Scientist: Which surface of the target does the binder cover?

Colleague: A mostly looped stretch, rich in acidic and basic side chains, on a ribosome-associated protein from the Terrabacteria group. The binder is a nanobody.

Scientist: These are the sequences, each numbered consecutively rather than by an antibody scheme.

Target: MQRVVIQTSYITLGQFLKKIGVAQTGGEVKHLLSDQQVKVDRIVEDRRGRKLYPGANVEIRNTGSWIIVTEEE

Starting nanobody: EVQLVESGGGLVQPGGSLRLSCAASGRTSNTYRSGWYRQAPGKGRELVAGITRSGSKTGYADSVKGRFTISRDNAKNTLYLQMNSLRPEDTAVYYCAFDIEDDDSDDGSSDMYWGQGTLVTVSS

Backbone model:
């Protein structure tokens, strides 16, 4: 489980995927999400606009898992 | 306007059961998914269980899998959490949440709506 620090109240799933380097373009984001590779809070998530607040868990098939945290950790 | 009202919390001995309810009202037709979260004293809010609007997919935190069951009644617009084999570490304020998409969303933009919480205390 890797920790991802955000300095805002949330980050969208699309922004997150680019931030961790799993996707570099919107097309890559769209492909990952439409291919059901991503779960948020244990359920498949296909919306790039899904807001991820501190405490959210993101799992990417065959890649890893992350928890969103605030900078105060 | 969206309103979520939890009920069913209380004090129970270890090994006991409780059933939480979350009655939803207002503009909930665009709900993408719903879930139960909990927050123990001094800790952050964590997922307990989630369910899609259709009920076709569910997800559980590892700590509750096999003991808790999420369900929904679409006719009553109500979300449930059946909690069995309760343990002291399950003690927390339990919140229901609805993830509701914006009417004009192109990208699945949505907001999470929360209830005020119901306290569950598991104590011997």
């Amino acid at each position: 489980m890797q920790r991802v620090v955000i300095q805002t109240s949330y980050i969208t799933l699309g922004q997150f995927l680019k931030k961790i380097g799993v996707a570099q373009t919107g097309g890559e984001v769209k492909h990952l999400l439409s291919d059901q590779q991503v779960k948020v809070d244990r359920i498949v998530e296909d919306r790039r606009g899904r807001k991820l607040y501190p405490g959210a868990n993101v799992e990417i098939r065959n890649t890893g898992s992350w928890i969103i945290v605030t900078e105060e950790e | 306007e969206v309103q979520l009202v939890e009920s069913g919390g209380g004090l129970v001995q270890p090994g006991g059961s409780l059933r939480l309810s979350c009655a939803a009202s207002g503009r909930t037709s665009n709900t993408y998914r719903s879930g139960w979260y909990r927050q123990a004293p001094g800790k952050g809010r964590e997922l307990v269980a989630g369910i899609t609007r259709s009920g076709s997919k569910t997800g559980y935190a590892d700590s509750v899998k096999g003991r808790f069951t999420i369900s929904r009644d679409n006719a009553k617009n109500t979300l449930y959490l059946q909690m069995n084999s309760l343990r002291p570490e399950d003690t927390a304020v339990y919140y229901c949440a609805f993830d509701i998409e914006d009417d004009d969303s192109d990208d699945g933009s949505s907001d999470m709506y929360w209830g005020q919480g119901t306290l569950v205390t598991v104590s011997s």

How do they meet?

Colleague: The nanobody's CDR1 and framework lie along target residues Val40 to Arg47, and CDR3 continues the coverage to Lys51. All structures and outcomes here are computed, not measured. Each trial is compared with the parent sequence, the best design so far.

Scientist: What does Asp107→Asn do in the nanobody's CDR3?

Colleague: Predicted binding is essentially unchanged. Both residues rest against the target's Arg48 and form a backbone-to-backbone hydrogen bond with Gly49, so the charge seems dispensable. The nanobody's Gly108 loses its backbone bond to the target's Arg47, at no evident cost. Asp107 stays.

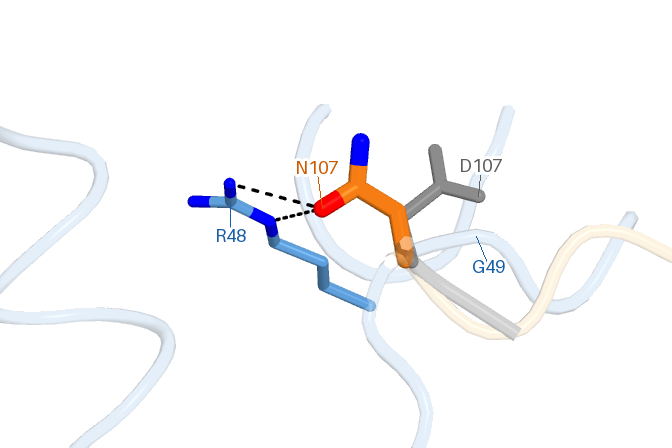
Asp107→Asn beside target Arg48 and Gly49, with the old side chain gray, the new one orange and target residues blue. Dashes in these pictures mark polar contacts in a single prediction; a bond that most other predictions lack is treated as absent in the text.

Scientist: And Ser110→Ala, in the same loop?

Colleague: That is expected to hurt. Serine hydrogen-bonds to the target's Arg47, and alanine lacks the hydroxyl to do so. The variant has no reliable modelled placement, however, so the cause is uncertain.

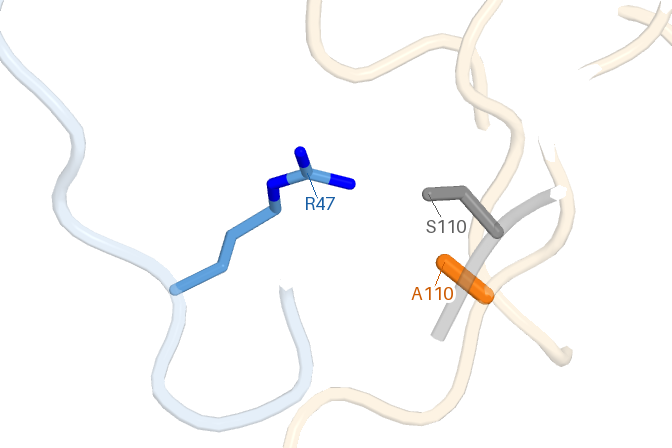
Ser110→Ala with target Arg47.

Scientist: How does Thr52→Ile fare in CDR2?

Colleague: Predicted binding stays about level. Threonine only grazes the target's Ile43, while isoleucine makes a nonpolar contact with it. Meanwhile, the nanobody's Tyr32 stops resting on the target's Glu45, and its Arg33 trades a backbone partner, Ile43, for Asp41. The changes may cancel, and Thr52 is retained.

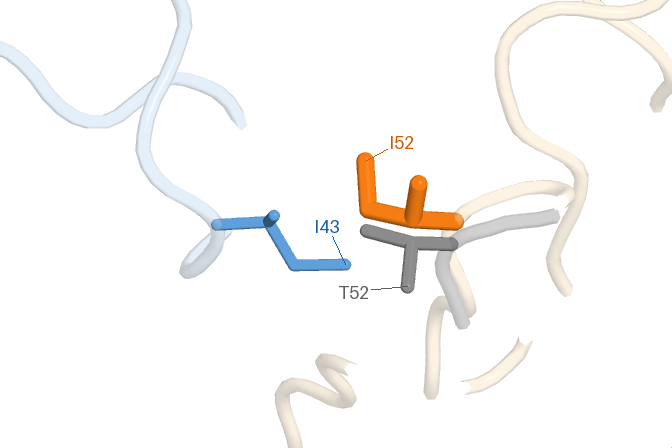
Thr52→Ile with target Ile43.

Scientist: What about Arg33→Pro in CDR1?

Colleague: It is predicted to diminish binding. Arginine hydrogen-bonds to the target backbone at Val40, Ile43 and Val44, lies against Ile43 and forms a salt bridge with Glu45. Proline has neither that reach nor those donors, which may explain why no dependable arrangement emerges.

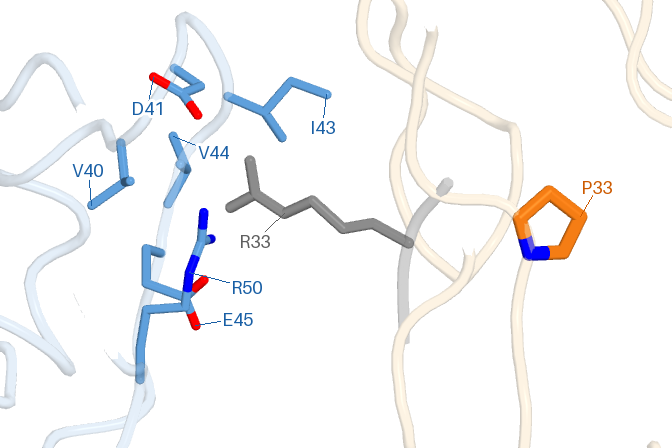
Arg33→Pro, overlaid on the parent's pose, with target Val40, Asp41, Ile43, Val44, Glu45 and Arg50.

Scientist: What happens with Gly108→Asn in CDR3?

Colleague: Predicted binding is reduced. Glycine's backbone hydrogen-bonds to the target's Arg47. The asparagine variant cannot be positioned with confidence, so its contacts offer no explanation.

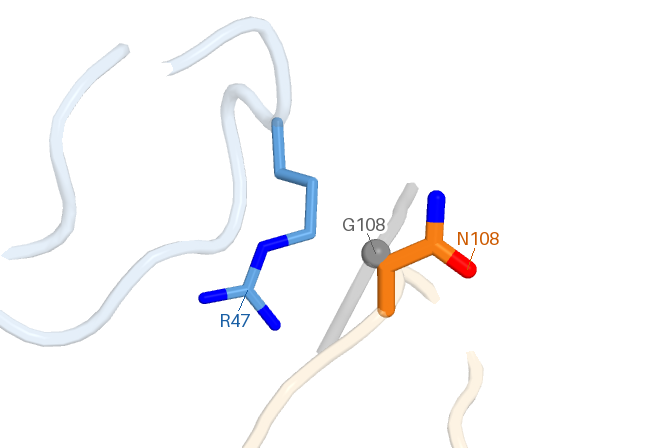
Gly108→Asn with target Arg47.

Scientist: And Gly108→Arg?

Colleague: This substitution is predicted to boost binding greatly, and it enters the parent sequence. In place of glycine's backbone bond, arginine forms a salt bridge with the target's Asp46 and lies along Arg47. Its length and charge plausibly supply what asparagine cannot, outweighing repulsion from Arg47.

Elsewhere, the nanobody's Glu101 settles against the target's Arg47. Its Arg33 gives up the Glu45 salt bridge and the Ile43 backbone bond, and gains a bond to the backbone of Asp41.

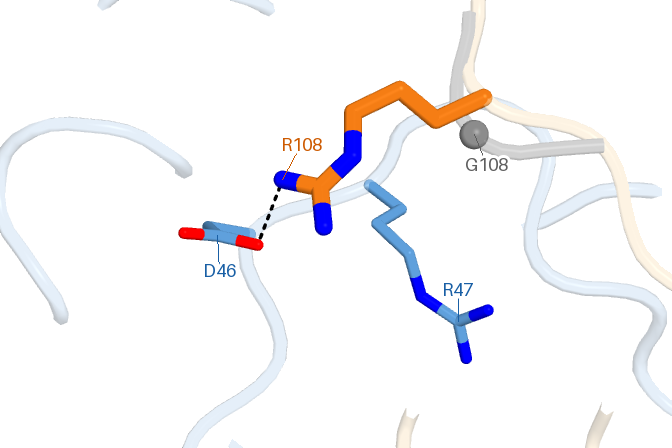
Gly108→Arg with target Asp46 and Arg47.

Scientist: What comes of Ser109→Tyr, next door?

Colleague: Predicted binding is much the same. Serine skims the target's Gly49, whereas the ring leans on both Gly49 and Thr12. The extra bulk appears tolerated but unrewarded, so serine remains.

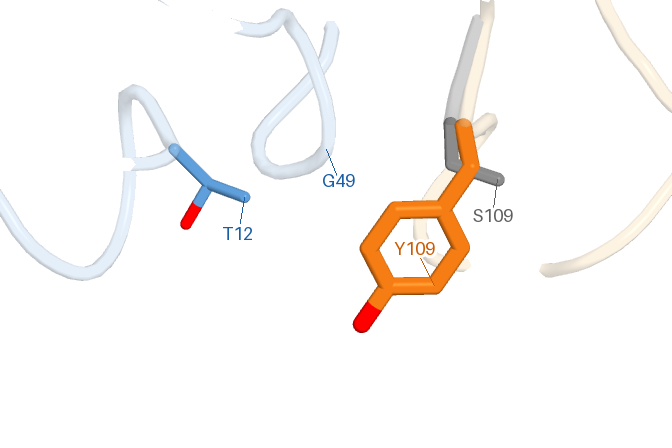
Ser109→Tyr with target Thr12 and Gly49.

Scientist: How does Arg33→Asn compare with the parent sequence?

Colleague: It is expected to hurt badly. Arginine now bonds to the target backbone at Val40 and Asp41 and still lies against Ile43. Asparagine is polar but probably too short to do likewise, and the variant finds no trustworthy pose.

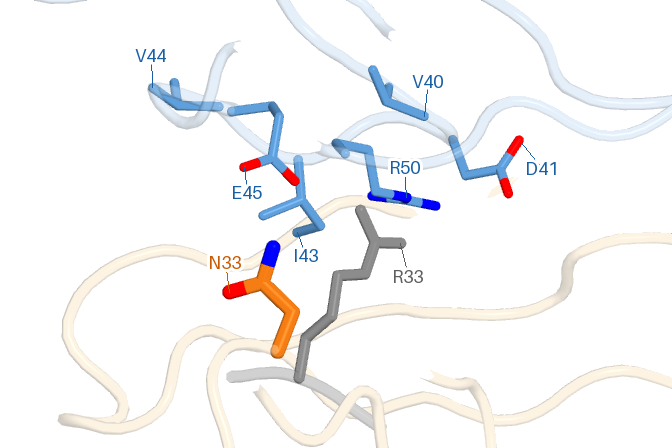
Arg33→Asn with target Val40, Asp41, Ile43, Val44, Glu45 and Arg50.

Scientist: What about Lys57→Trp in CDR2?

Colleague: Predicted binding is sharply reduced. Lysine only brushes the target's Ile43, and the tryptophan variant's placement is unresolved. So slight a contact does not account for the loss.

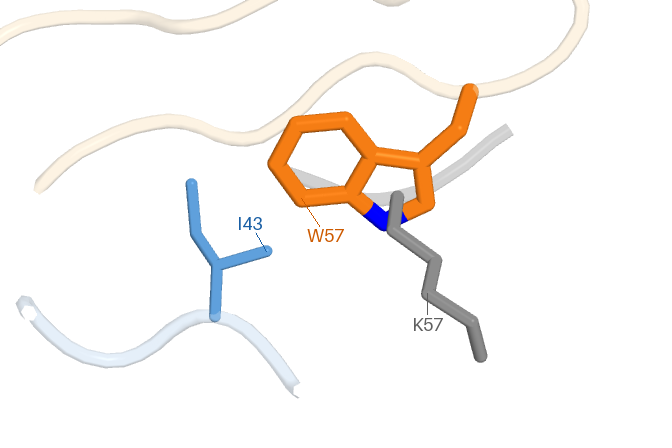
Lys57→Trp with target Ile43.

Scientist: And Arg33→Gln?

Colleague: That is predicted to diminish binding severely. Glutamine makes only glancing contact with the target's Ile43, Glu45, Arg47 and Arg50, and arginine's backbone bonds are gone. Taken with proline and asparagine, this suggests the site needs arginine's reach and hydrogen-bond donors, despite the like charge of nearby Arg50.

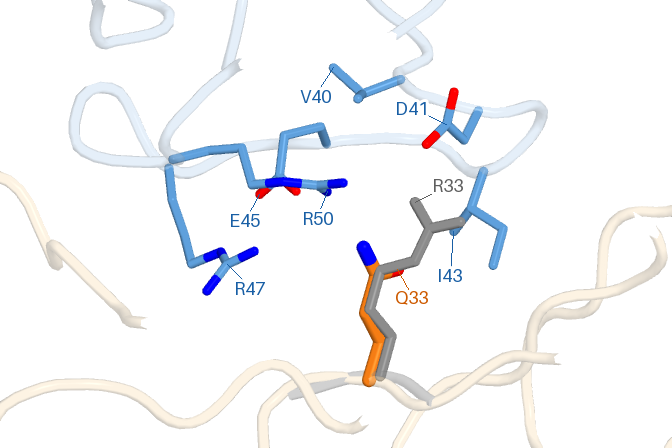
Arg33→Gln with target Val40, Asp41, Ile43, Glu45, Arg47 and Arg50.

Scientist: What does Gly50→Trp do in the nanobody's CDR2?

Colleague: It is expected to hurt a great deal. Glycine sits just within reach of the target's Ile43, where a large ring may not fit. That is an inference, since the variant yields no credible docking.

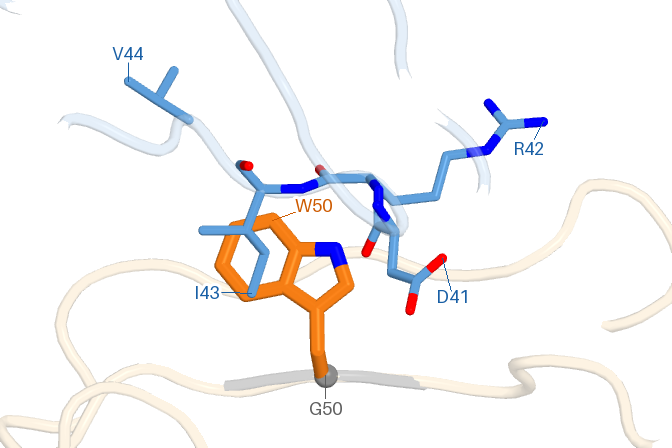
Gly50→Trp, overlaid on the parent's pose, with target Asp41, Arg42, Ile43 and Val44.

Scientist: Back in CDR3, how does Ser110→Thr fare?

Colleague: Predicted binding is greatly reduced. Serine bonds to the target's Arg47 and, through its own backbone, to Lys51. Threonine keeps a hydroxyl, yet the variant has no settled position. Its branched side chain may crowd the loop.

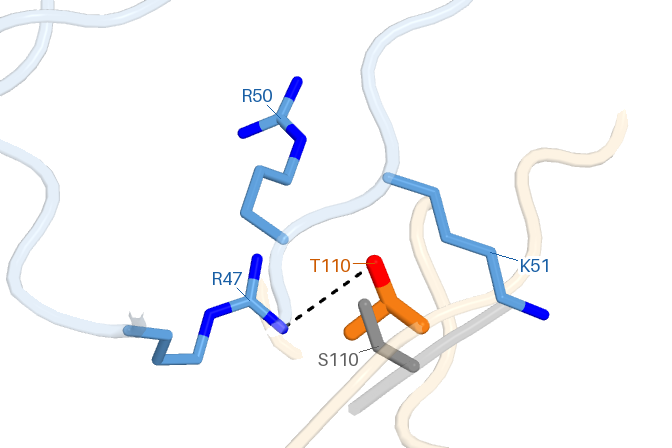
Ser110→Thr with target Arg47, Arg50 and Lys51.

Scientist: And Arg108→Asp?

Colleague: The substitution is predicted to diminish binding steeply. It removes the salt bridge to the target's Asp46 and could set one negative charge against another, though the modelled complex is too uncertain to show this.

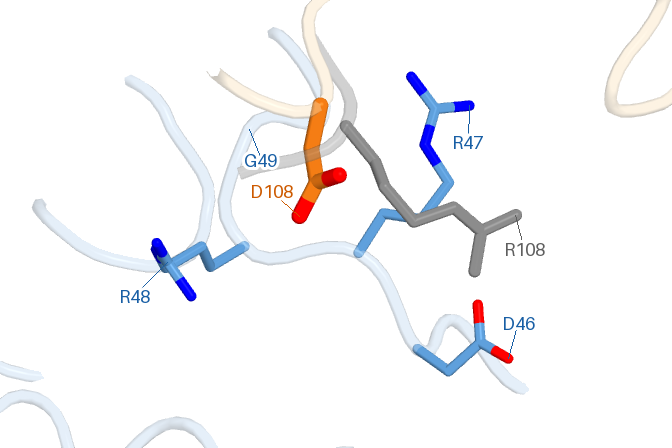
Arg108→Asp with target Asp46, Arg47, Arg48 and Gly49.

Scientist: What about Lys57→Tyr?

Colleague: This is expected to hurt substantially. Lysine's faint contact with the target's Ile43 gives way to a hydrogen bond with Gln36, which leaves the loss unexplained. Both aromatic substitutions fare poorly, so lysine's charge or flexibility may matter.

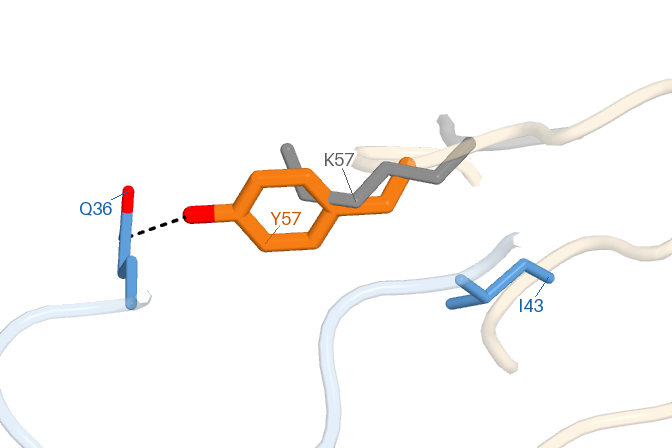
Lys57→Tyr with target Gln36 and Ile43.

Scientist: What happens with Ser110→Gly?

Colleague: Predicted binding is improved, and Gly110 joins Arg108 in the parent sequence. The side-chain bond to the target's Arg47 disappears, while the backbone bond to Lys51 survives. The nanobody's Tyr32 gains hydrogen bonds to the target's Glu45 and the Asp46 backbone, and its Ser109 closes against Gly49. Like-charge approaches also ease, between nanobody Asp99 and target Glu45 and between nanobody Arg108 and target Arg47.

Glycine's small size and flexibility may let the loop seat better. Alanine would lose serine's bond without that freedom, and threonine would add bulk.

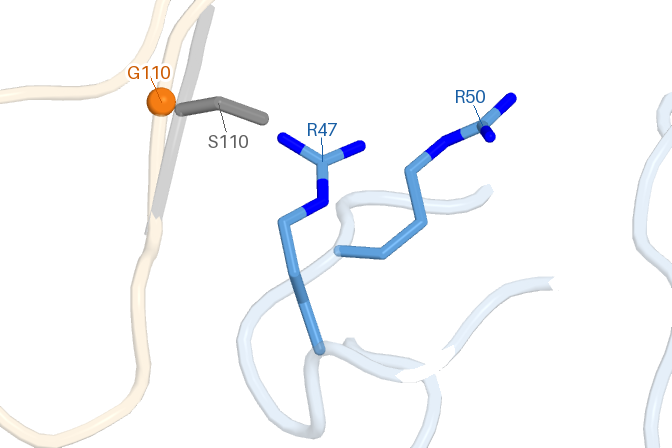
Ser110→Gly with target Arg47 and Arg50.

Scientist: How does Arg108→Asp fare on this parent sequence?

Colleague: Predicted binding is again greatly reduced. Aspartate rests against the target's Arg47, as arginine does, but the Asp46 salt bridge is lost, which supports that bridge's importance. The nanobody's Glu101 also slips off Arg47, and its Asp99 again nears the target's negative Glu45.

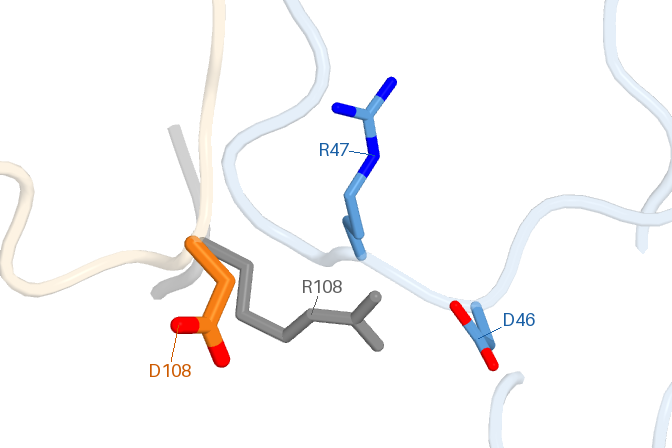
Arg108→Asp with target Asp46 and Arg47.

Scientist: And Glu101→Pro, also in CDR3?

Colleague: It is expected to hurt severely. Glutamate lies against the target's Arg47, while proline keeps no consistent contact. The nanobody's Arg33 loses its bonds to the target backbone at Val40 and Asp41. It regains the Glu45 salt bridge, and Arg108 adds a backbone bond to Arg47, but these apparently cannot compensate. Proline's rigidity may reshape the loop.

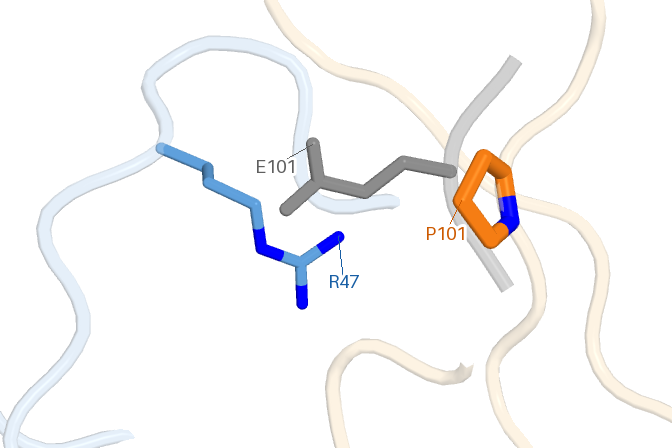
Glu101→Pro with target Arg47.

Scientist: Which design is best overall?

Colleague: The one carrying Gly108→Arg and Ser110→Gly. Its predicted binding is greatly improved over the start, although confidence in the modelled interface is only moderate.

Final nanobody: EVQLVESGGGLVQPGGSLRLSCAASGRTSNTYRSGWYRQAPGKGRELVAGITRSGSKTGYADSVKGRFTISRDNAKNTLYLQMNSLRPEDTAVYYCAFDIEDDDSDDRSGDMYWGQGTLVTVSS

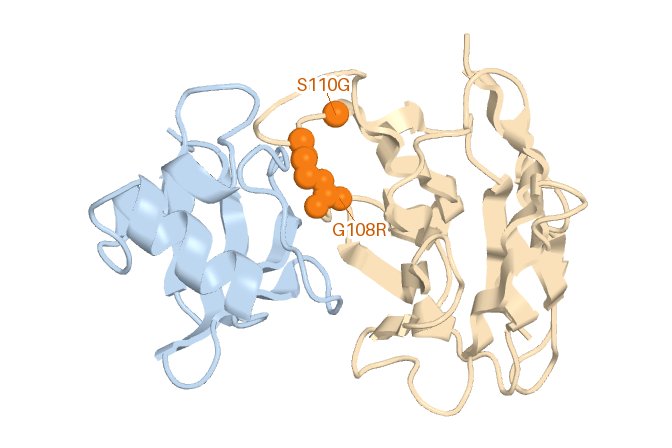
The whole final complex, with the target pale blue, the nanobody pale orange and side chains that differ from the start as orange spheres.

Scientist: So what does this target want from a binder?

Colleague: The predictions favor arginine at nanobody position 33, reaching the target backbone at Val40 and Asp41, and at 108, pairing with Asp46. They favor glycine at 110 and keeping Glu101 against the target's Arg47.

Other modelled contacts go untested by substitution. The nanobody's acidic Asp62, Asp99 and Asp111 pair with the target's Arg42, Arg47 and Arg50, and Lys51, respectively. Its Tyr32, Tyr37 and Tyr60 supply hydrogen bonds, and Leu47 rests on the target's Asp41 and Arg42.

Added bulk at nanobody positions 52 and 109, or a neutral amide at 107, brings no predicted gain. The predictions disfavor shorter residues at 33, aspartate or asparagine at 108, alanine or threonine at 110, proline at 101, tryptophan at 50 and large aromatic rings at 57.